Engineer: The target is a peptidase M56 domain-containing protein from Flavobacteriia: MWIIQTSLLKKYRGMTLFPLLLVSHEADVHDEVFINHERIHAAQQKELLIIFFYLWYVINYLLLRTKYDHHQAYRNIVFEREAYAMERNLNYLTDRKWWSFLKFYHGAS

The starting minibinder is: SKKALAELKKAIDEYAPDADPNDPDAMDLVEHFKNAYEILKQVKNPAAAKQLANNIKALVYLVLSVKDKSLRKEVIKALGGAEGTPKNQ

The predicted pose of the binder on its target:
Amino acid sequence: MWIIQTSLLKKYRGMTLFPLLLVSHEADVHDEVFINHERIHAAQQKELLIIFFYLWYVINYLLLRTKYDHHQAYRNIVFEREAYAMERNLNYLTDRKWWSFLKFYHGAS
Amino acid sequence: SKKALAELKKAIDEYAPDADPNDPDAMDLVEHFKNAYEILKQVKNPAAAKQLANNIKALVYLVLSVKDKSLRKEVIKALGGAEGTPKNQ
Repeated sequence: MWIIQTSLLKKYRGMTLFPLLLVSHEADVHDEVFINHERIHAAQQKELLIIFFYLWYVINYLLLRTKYDHHQAYRNIVFEREAYAMERNLNYLTDRKWWSFLKFYHGAS
Repeated sequence: SKKALAELKKAIDEYAPDADPNDPDAMDLVEHFKNAYEILKQVKNPAAAKQLANNIKALVYLVLSVKDKSLRKEVIKALGGAEGTPKNQ
């Protein structure tokens, strides 16, 4: 996975496009929790062939928006739930199994 | 491949003038598509570059195909979240 620093992200600290990780600021390249969060998204994208990750993401978001505001919908997208729950476990990806995001789909929180 | 990258660039060039210039999320997405294109030109593996170019092209046409202004804004917001982690985290 290639980490590339770029000033072109504006509002975002980073962006994952497996196998690429784009990072706004040099300091964030060394933020282990932030990098691990984005590496979890890379694993999700890899197992979903990238395009299906985005389709699932958009559909999940739209369904959540029927009940929640933007911030709550975003935080409850299954891929984001996995990433935020596991970002502080820096060894998570060593043992992560296929489709692990499905374990986080249990919705309300 | 060179053909997939050319088709991606064409899709971006078609979408960019259709994006609402007063919606900063829409303008950010245009910029992210353009940056992804430039980065993909540097990818050495031809099969990986082709797959990524085709996937991004599909996302560009997904956004362009949504004609309802309110729904397009929601799709753009979803893709913005999927494209990056917000700074206020």

Analyst: Every structure and binding outcome here is predicted from a modelled interface, not measured.

Engineer: The first design is Asn55Phe, in binder helix 3. The asparagine hydrogen-bonds to the backbone of target Leu49 and rests against Ile50 and Ile51. What happens?

Analyst: Predicted affinity is about the same, so the starting design remains the incumbent. The ring loses the hydrogen bond, keeps both isoleucine contacts and reaches target Tyr54. The added packing may simply offset what is lost.

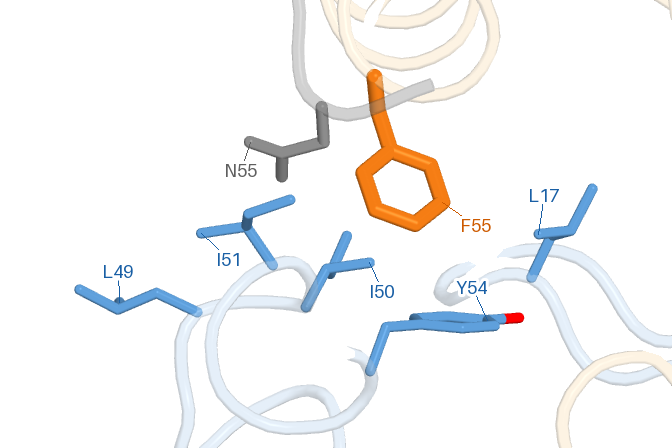
Asn55Phe near target Leu49, Ile50, Ile51 and Tyr54, with the old side chain gray, the new one orange and target residues blue. In every panel, a dashed line is a polar contact in that particular model; a bond that most other predictions lack is treated as absent in the text.

Engineer: What about Asn55Thr, replacing that same asparagine?

Analyst: Predicted affinity rises, and this becomes the incumbent. Threonine touches target Ile50 and Tyr54. Nearby, binder Gln51 now meets target Ile50, and binder Leu52 meets target Leu17 and Leu20. Phenylalanine also reaches Tyr54, so threonine's advantage may be its smaller size, which could let the helix settle closer.

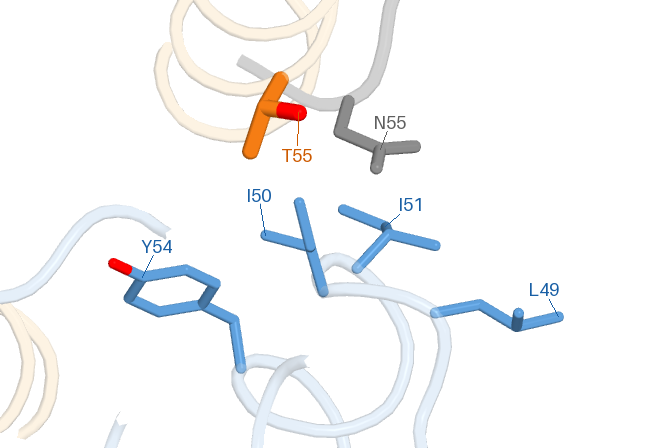
Asn55Thr beside target Leu49, Ile50, Ile51 and Tyr54.

Engineer: In helix 2, binder Asn35 lies against target Leu8 and hydrogen-bonds to its backbone. How does Asn35Gln fare?

Analyst: It is expected to reduce affinity. Glutamine still touches Leu8, but the hydrogen bond is gone. Its extra methylene probably carries the amide past the position where it can pair with the backbone.

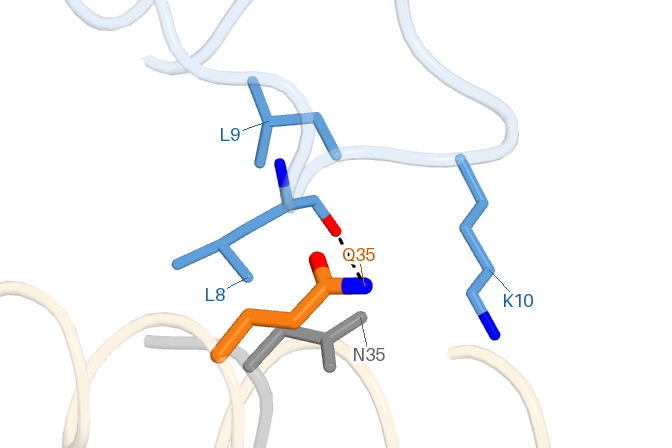
Asn35Gln with target Leu8, Leu9 and Lys10.

Engineer: A turn further along, binder Ile39 contacts target Leu8 and Leu22. What does Ile39Phe do?

Analyst: Predicted affinity falls. The ring keeps target Leu22 and reaches Ile4 and Leu20, but leaves Leu8. Farther away, binder Ala82 loses its backbone hydrogen bond to target Tyr57. The extra bulk may shift how the binder sits, costing more than the new contacts return.

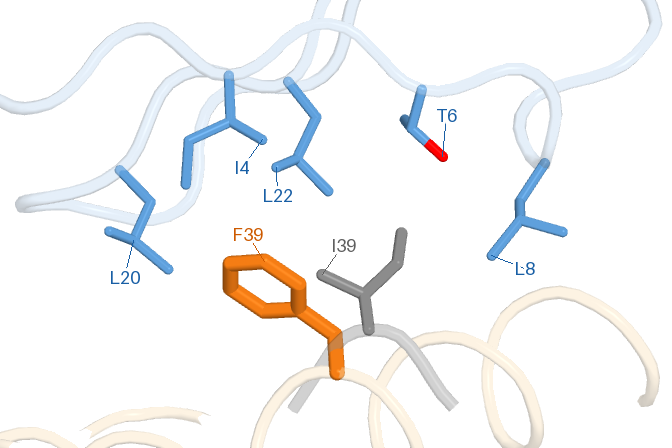
Ile39Phe among target Ile4, Leu8, Leu20 and Leu22.

Engineer: At the binder's C-terminus, Gln89 touches target Tyr84 and hydrogen-bonds to it. What about Gln89Asp?

Analyst: Predicted affinity is essentially unchanged, and the incumbent stays. Aspartate hydrogen-bonds to target His71 instead. Exchanging one polar partner for another at a presumably mobile chain end seems to matter little.

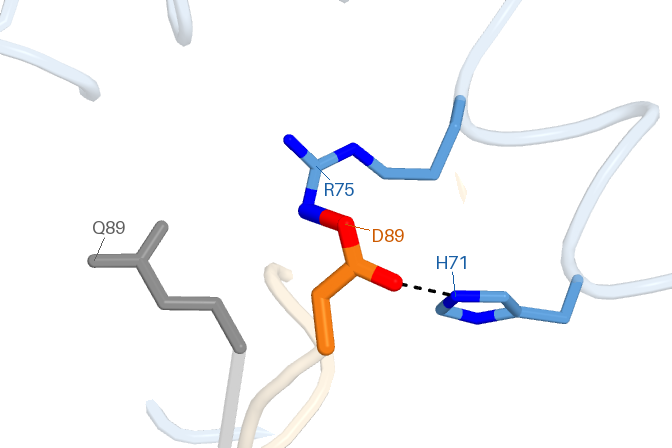
Gln89Asp near target His71 and Arg75, with the old binder laid onto the new pose.

Engineer: Gly84, in the binder's short strand, only grazes target Tyr12, Gly14 and Met15. How does Gly84Glu compare?

Analyst: The modelled interface deteriorates. Glutamate leans on target Tyr12, but backbone hydrogen bonds disappear between binder Gly80 and target Tyr12, and between binder Thr85 and target Arg13. Binder Thr55 also leaves target Tyr54. Glycine probably provides the clearance or backbone freedom that this strand needs to pair with the target's.

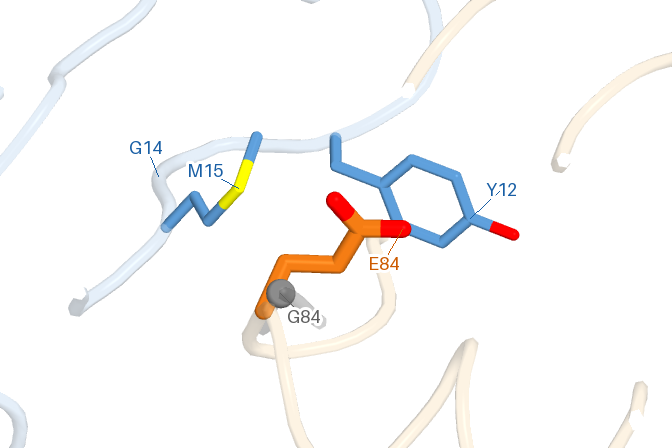
Gly84Glu beside target Tyr12, Gly14 and Met15.

Engineer: In helix 4, binder Ala82 sits against target Tyr54 and Tyr57, and its backbone hydrogen-bonds to Tyr57. What follows from Ala82Gly?

Analyst: Predicted affinity decreases. The glycine backbone hydrogen-bonds to both tyrosines, but the methyl group's packing is gone. Binder His32 also loses target Met15, and binder Thr55 loses target Tyr54. The methyl likely fills a small space between the rings, and glycine may loosen the helix too.

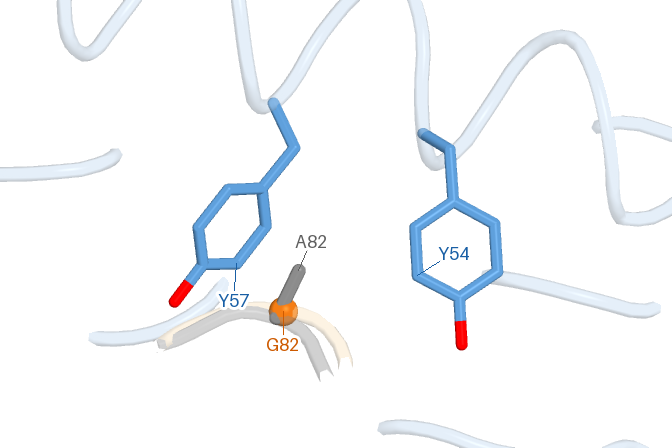
Ala82Gly with target Tyr54 and Tyr57.

Engineer: Back in the strand, binder Pro86 rests on target Tyr74. What is predicted for Pro86Thr?

Analyst: Predicted affinity holds about level, so proline stays. Threonine has no consistent target contact. Binder Thr85 loses its backbone pairing with target Arg13 and Gly14, and binder Gly80 its bond to target Tyr12, while binder Glu83 gains a hydrogen bond to target Tyr54. The contacts don't explain why those losses cost so little.

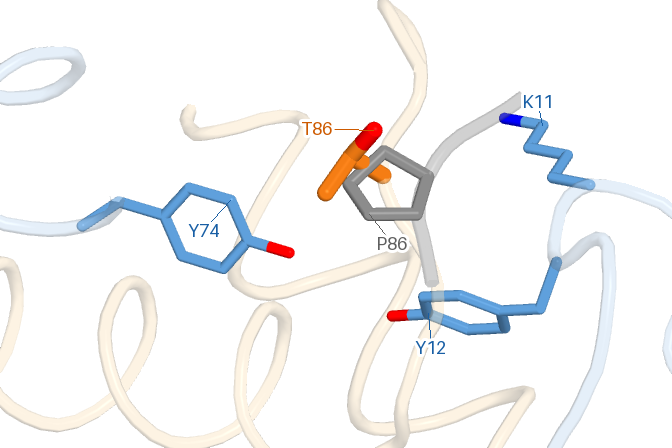
Pro86Thr near target Lys11, Tyr12 and Tyr74.

Engineer: Binder Glu74, in helix 4, forms a salt bridge with target Arg65 and touches Leu62. What happens when Glu74Lys reverses the charge?

Analyst: Predicted affinity hardly moves, and the mutation is not kept. Lysine retains the Leu62 contact without the salt bridge, and binder His32 loses target Met15. The bridge may be worth little, as is common when water competes for the charges.

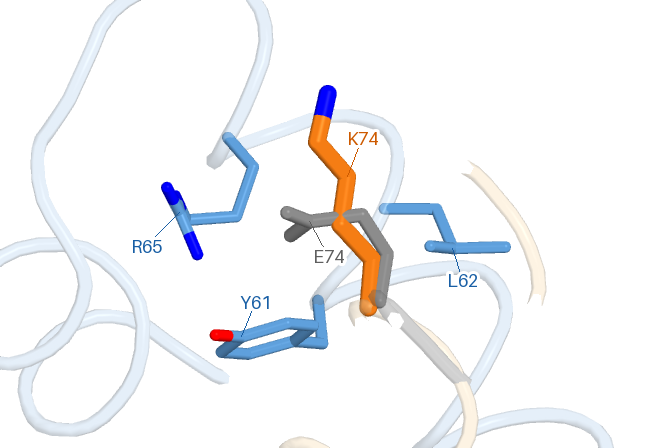
Glu74Lys beside target Tyr61, Leu62 and Arg65.

Engineer: And Glu74Gln, which replaces that glutamate with a neutral amide?

Analyst: Predicted affinity is again similar, so glutamate stays. Glutamine touches target Leu62, as binder Val75 now does, and binder Lys77 reaches target His70. The salt bridge and binder His32's contact with target Met15 are again absent. Negative, positive and neutral side chains fare alike, suggesting that charge matters little here.

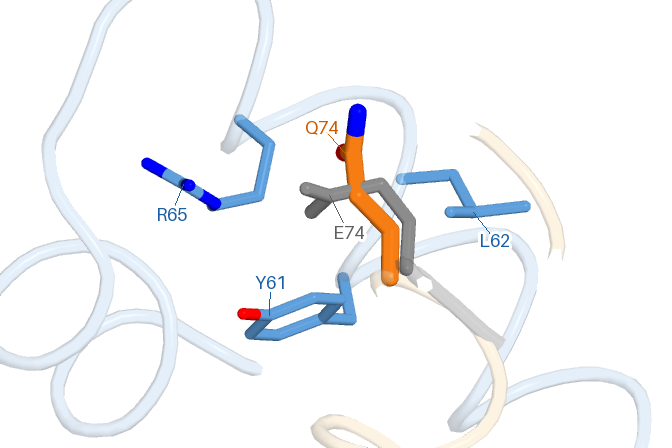
Glu74Gln with target Tyr61, Leu62 and Arg65.

Engineer: Binder Leu71, in the same helix, also contacts target Leu62. How does Leu71Phe do?

Analyst: Predicted affinity is lower. Phenylalanine meets Leu62 but finds no new partner, and binder Ala82 loses its backbone hydrogen bond to target Tyr57. The larger ring might displace helix 4, though the local contacts alone don't explain the result.

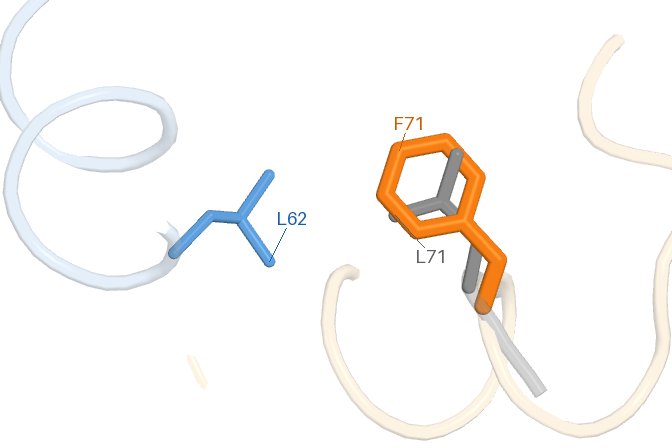
Leu71Phe next to target Leu62.

Engineer: Binder Ala36, in helix 2, makes no lasting contact with the target. What does Ala36Ile do?

Analyst: Predicted affinity increases by a large margin, and Ile36 joins Thr55 in the incumbent. Isoleucine packs against Met15 and Leu17 on a target strand, with no other contacts changing. It probably fills a hydrophobic gap that alanine is too short to span, burying nonpolar surface without disturbing its neighbours.

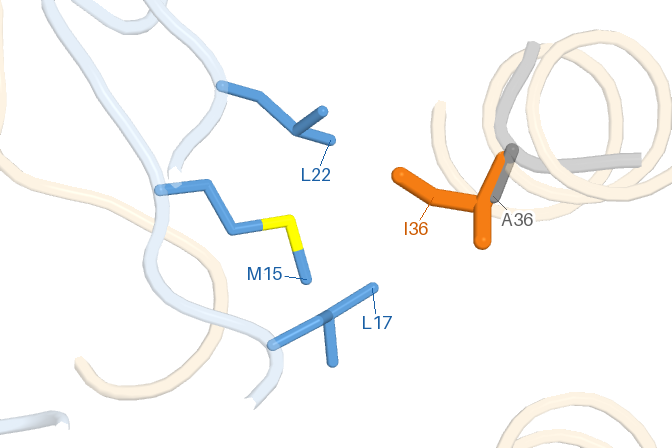
Ala36Ile among target Met15, Leu17 and Leu22.

Engineer: In helix 3, binder Leu52 touches target Leu17, Leu20 and Ile50. What about Leu52Val?

Analyst: It is expected to enhance affinity, and it is carried forward. Valine keeps target Leu17 and Leu20 and gives up Ile50, which binder Thr55 now contacts in place of target Ile51. Binder Ile39 gains target Thr6 and binder Gln51 gains target Pro19, while binder Glu83 loses its packing on target Met15. The shorter side chain may let the surrounding surfaces fit more closely.

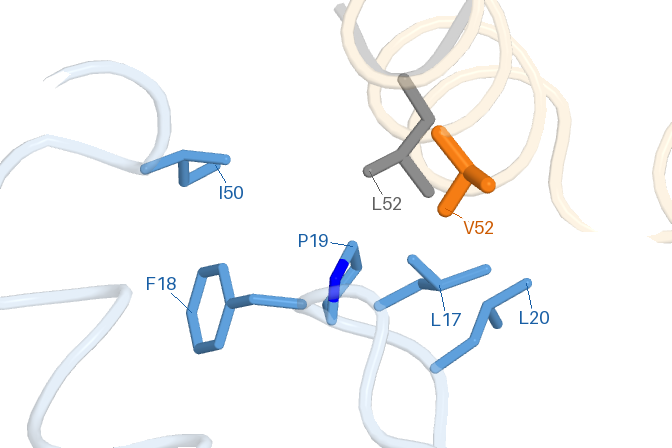
Leu52Val with target Leu17, Pro19, Leu20 and Ile50.

Engineer: Binder Gly80, in helix 4, hydrogen-bonds through its backbone to target Tyr12. How does the Gly80Leu design compare?

Analyst: Predicted affinity is about equal, so the incumbent stands. Leucine preserves the backbone bond and adds no packing with the target. There appears to be room for a side chain here, but little for it to grip.

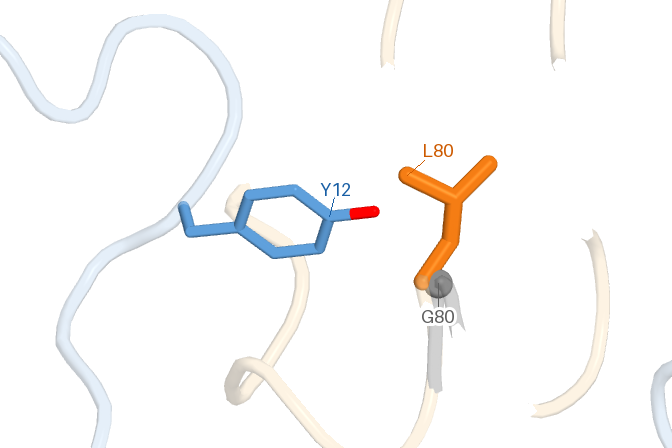
Gly80Leu beside target Tyr12.

Engineer: Binder Gln51, in helix 3, lies against target Pro19 and Ile50. What comes of Gln51Val?

Analyst: Predicted affinity shows no clear change, and glutamine stays. Valine holds Pro19 but no longer reaches Ile50, which suggests that this particular contact contributes little.

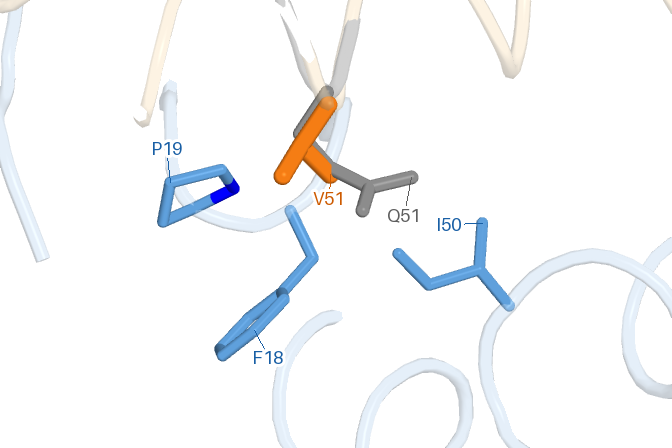
Gln51Val near target Phe18, Pro19 and Ile50.

Engineer: At the end of helix 4, binder Glu83 only brushes target Tyr12, Met15, Leu17 and Tyr54. What does Glu83Leu do?

Analyst: The modelled interface improves, making this the incumbent. Leucine also makes only light contact, with target Tyr12, Gly14, Met15, Thr16 and Leu17. Binder Glu31 gains a salt bridge with target Lys10, while binder His32 loses target Met15. The contacts don't settle the cause, but removing a charge from largely nonpolar surroundings may lower the cost of shedding water.

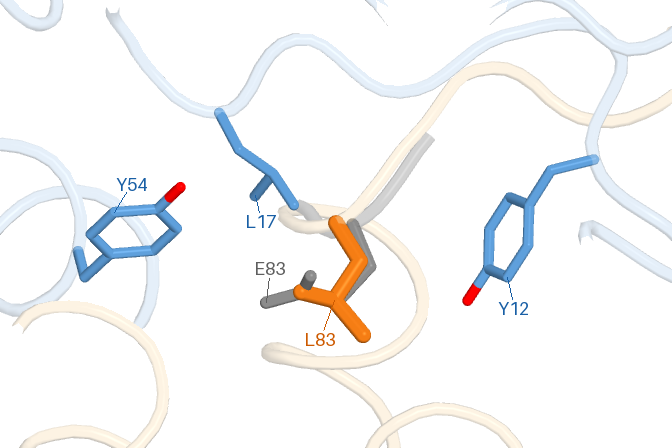
Glu83Leu among target Tyr12, Leu17 and Tyr54.

Engineer: Which design comes out best overall?

Analyst: The one combining Asn55Thr, Ala36Ile, Leu52Val and Glu83Leu. Its predicted affinity is far higher than the starting design's, and its interface is modelled with confidence. Its sequence is: SKKALAELKKAIDEYAPDADPNDPDAMDLVEHFKNIYEILKQVKNPAAAKQVANTIKALVYLVLSVKDKSLRKEVIKALGGALGTPKNQ

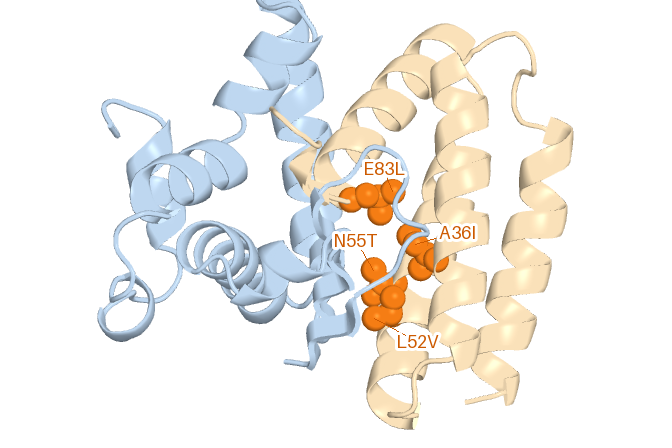
The whole final complex, with the target pale blue, the binder pale orange and side chains that differ from the start as orange spheres.

Engineer: What does this target want from a binder?

Analyst: The predictions favor closely fitted nonpolar side chains over target Met15, Leu17, Leu20 and Leu22. On the binder, that means isoleucine at 36, which gives the largest gain, isoleucine at 39 and valine at 52. They also favor a compact threonine at 55, facing target Ile50 and Tyr54, and leucine over glutamate at binder position 83.

Around that patch, they favor keeping binder Asn35 for its bond to the target's backbone, Ala82 against the target's tyrosines, and Leu71 against target Leu62. Glycine is preferred to glutamate at binder position 84, where the adjoining strand pairs with target Arg13 and Gly14.

They disfavor phenylalanine at binder positions 39 and 71, a longer amide at 35 and loss of the methyl at 82. The mutations at binder positions 51, 74, 80, 86 and 89 leave predicted affinity about level, even where a salt bridge disappears, so size and fit at the hydrophobic patch appear to deserve attention first.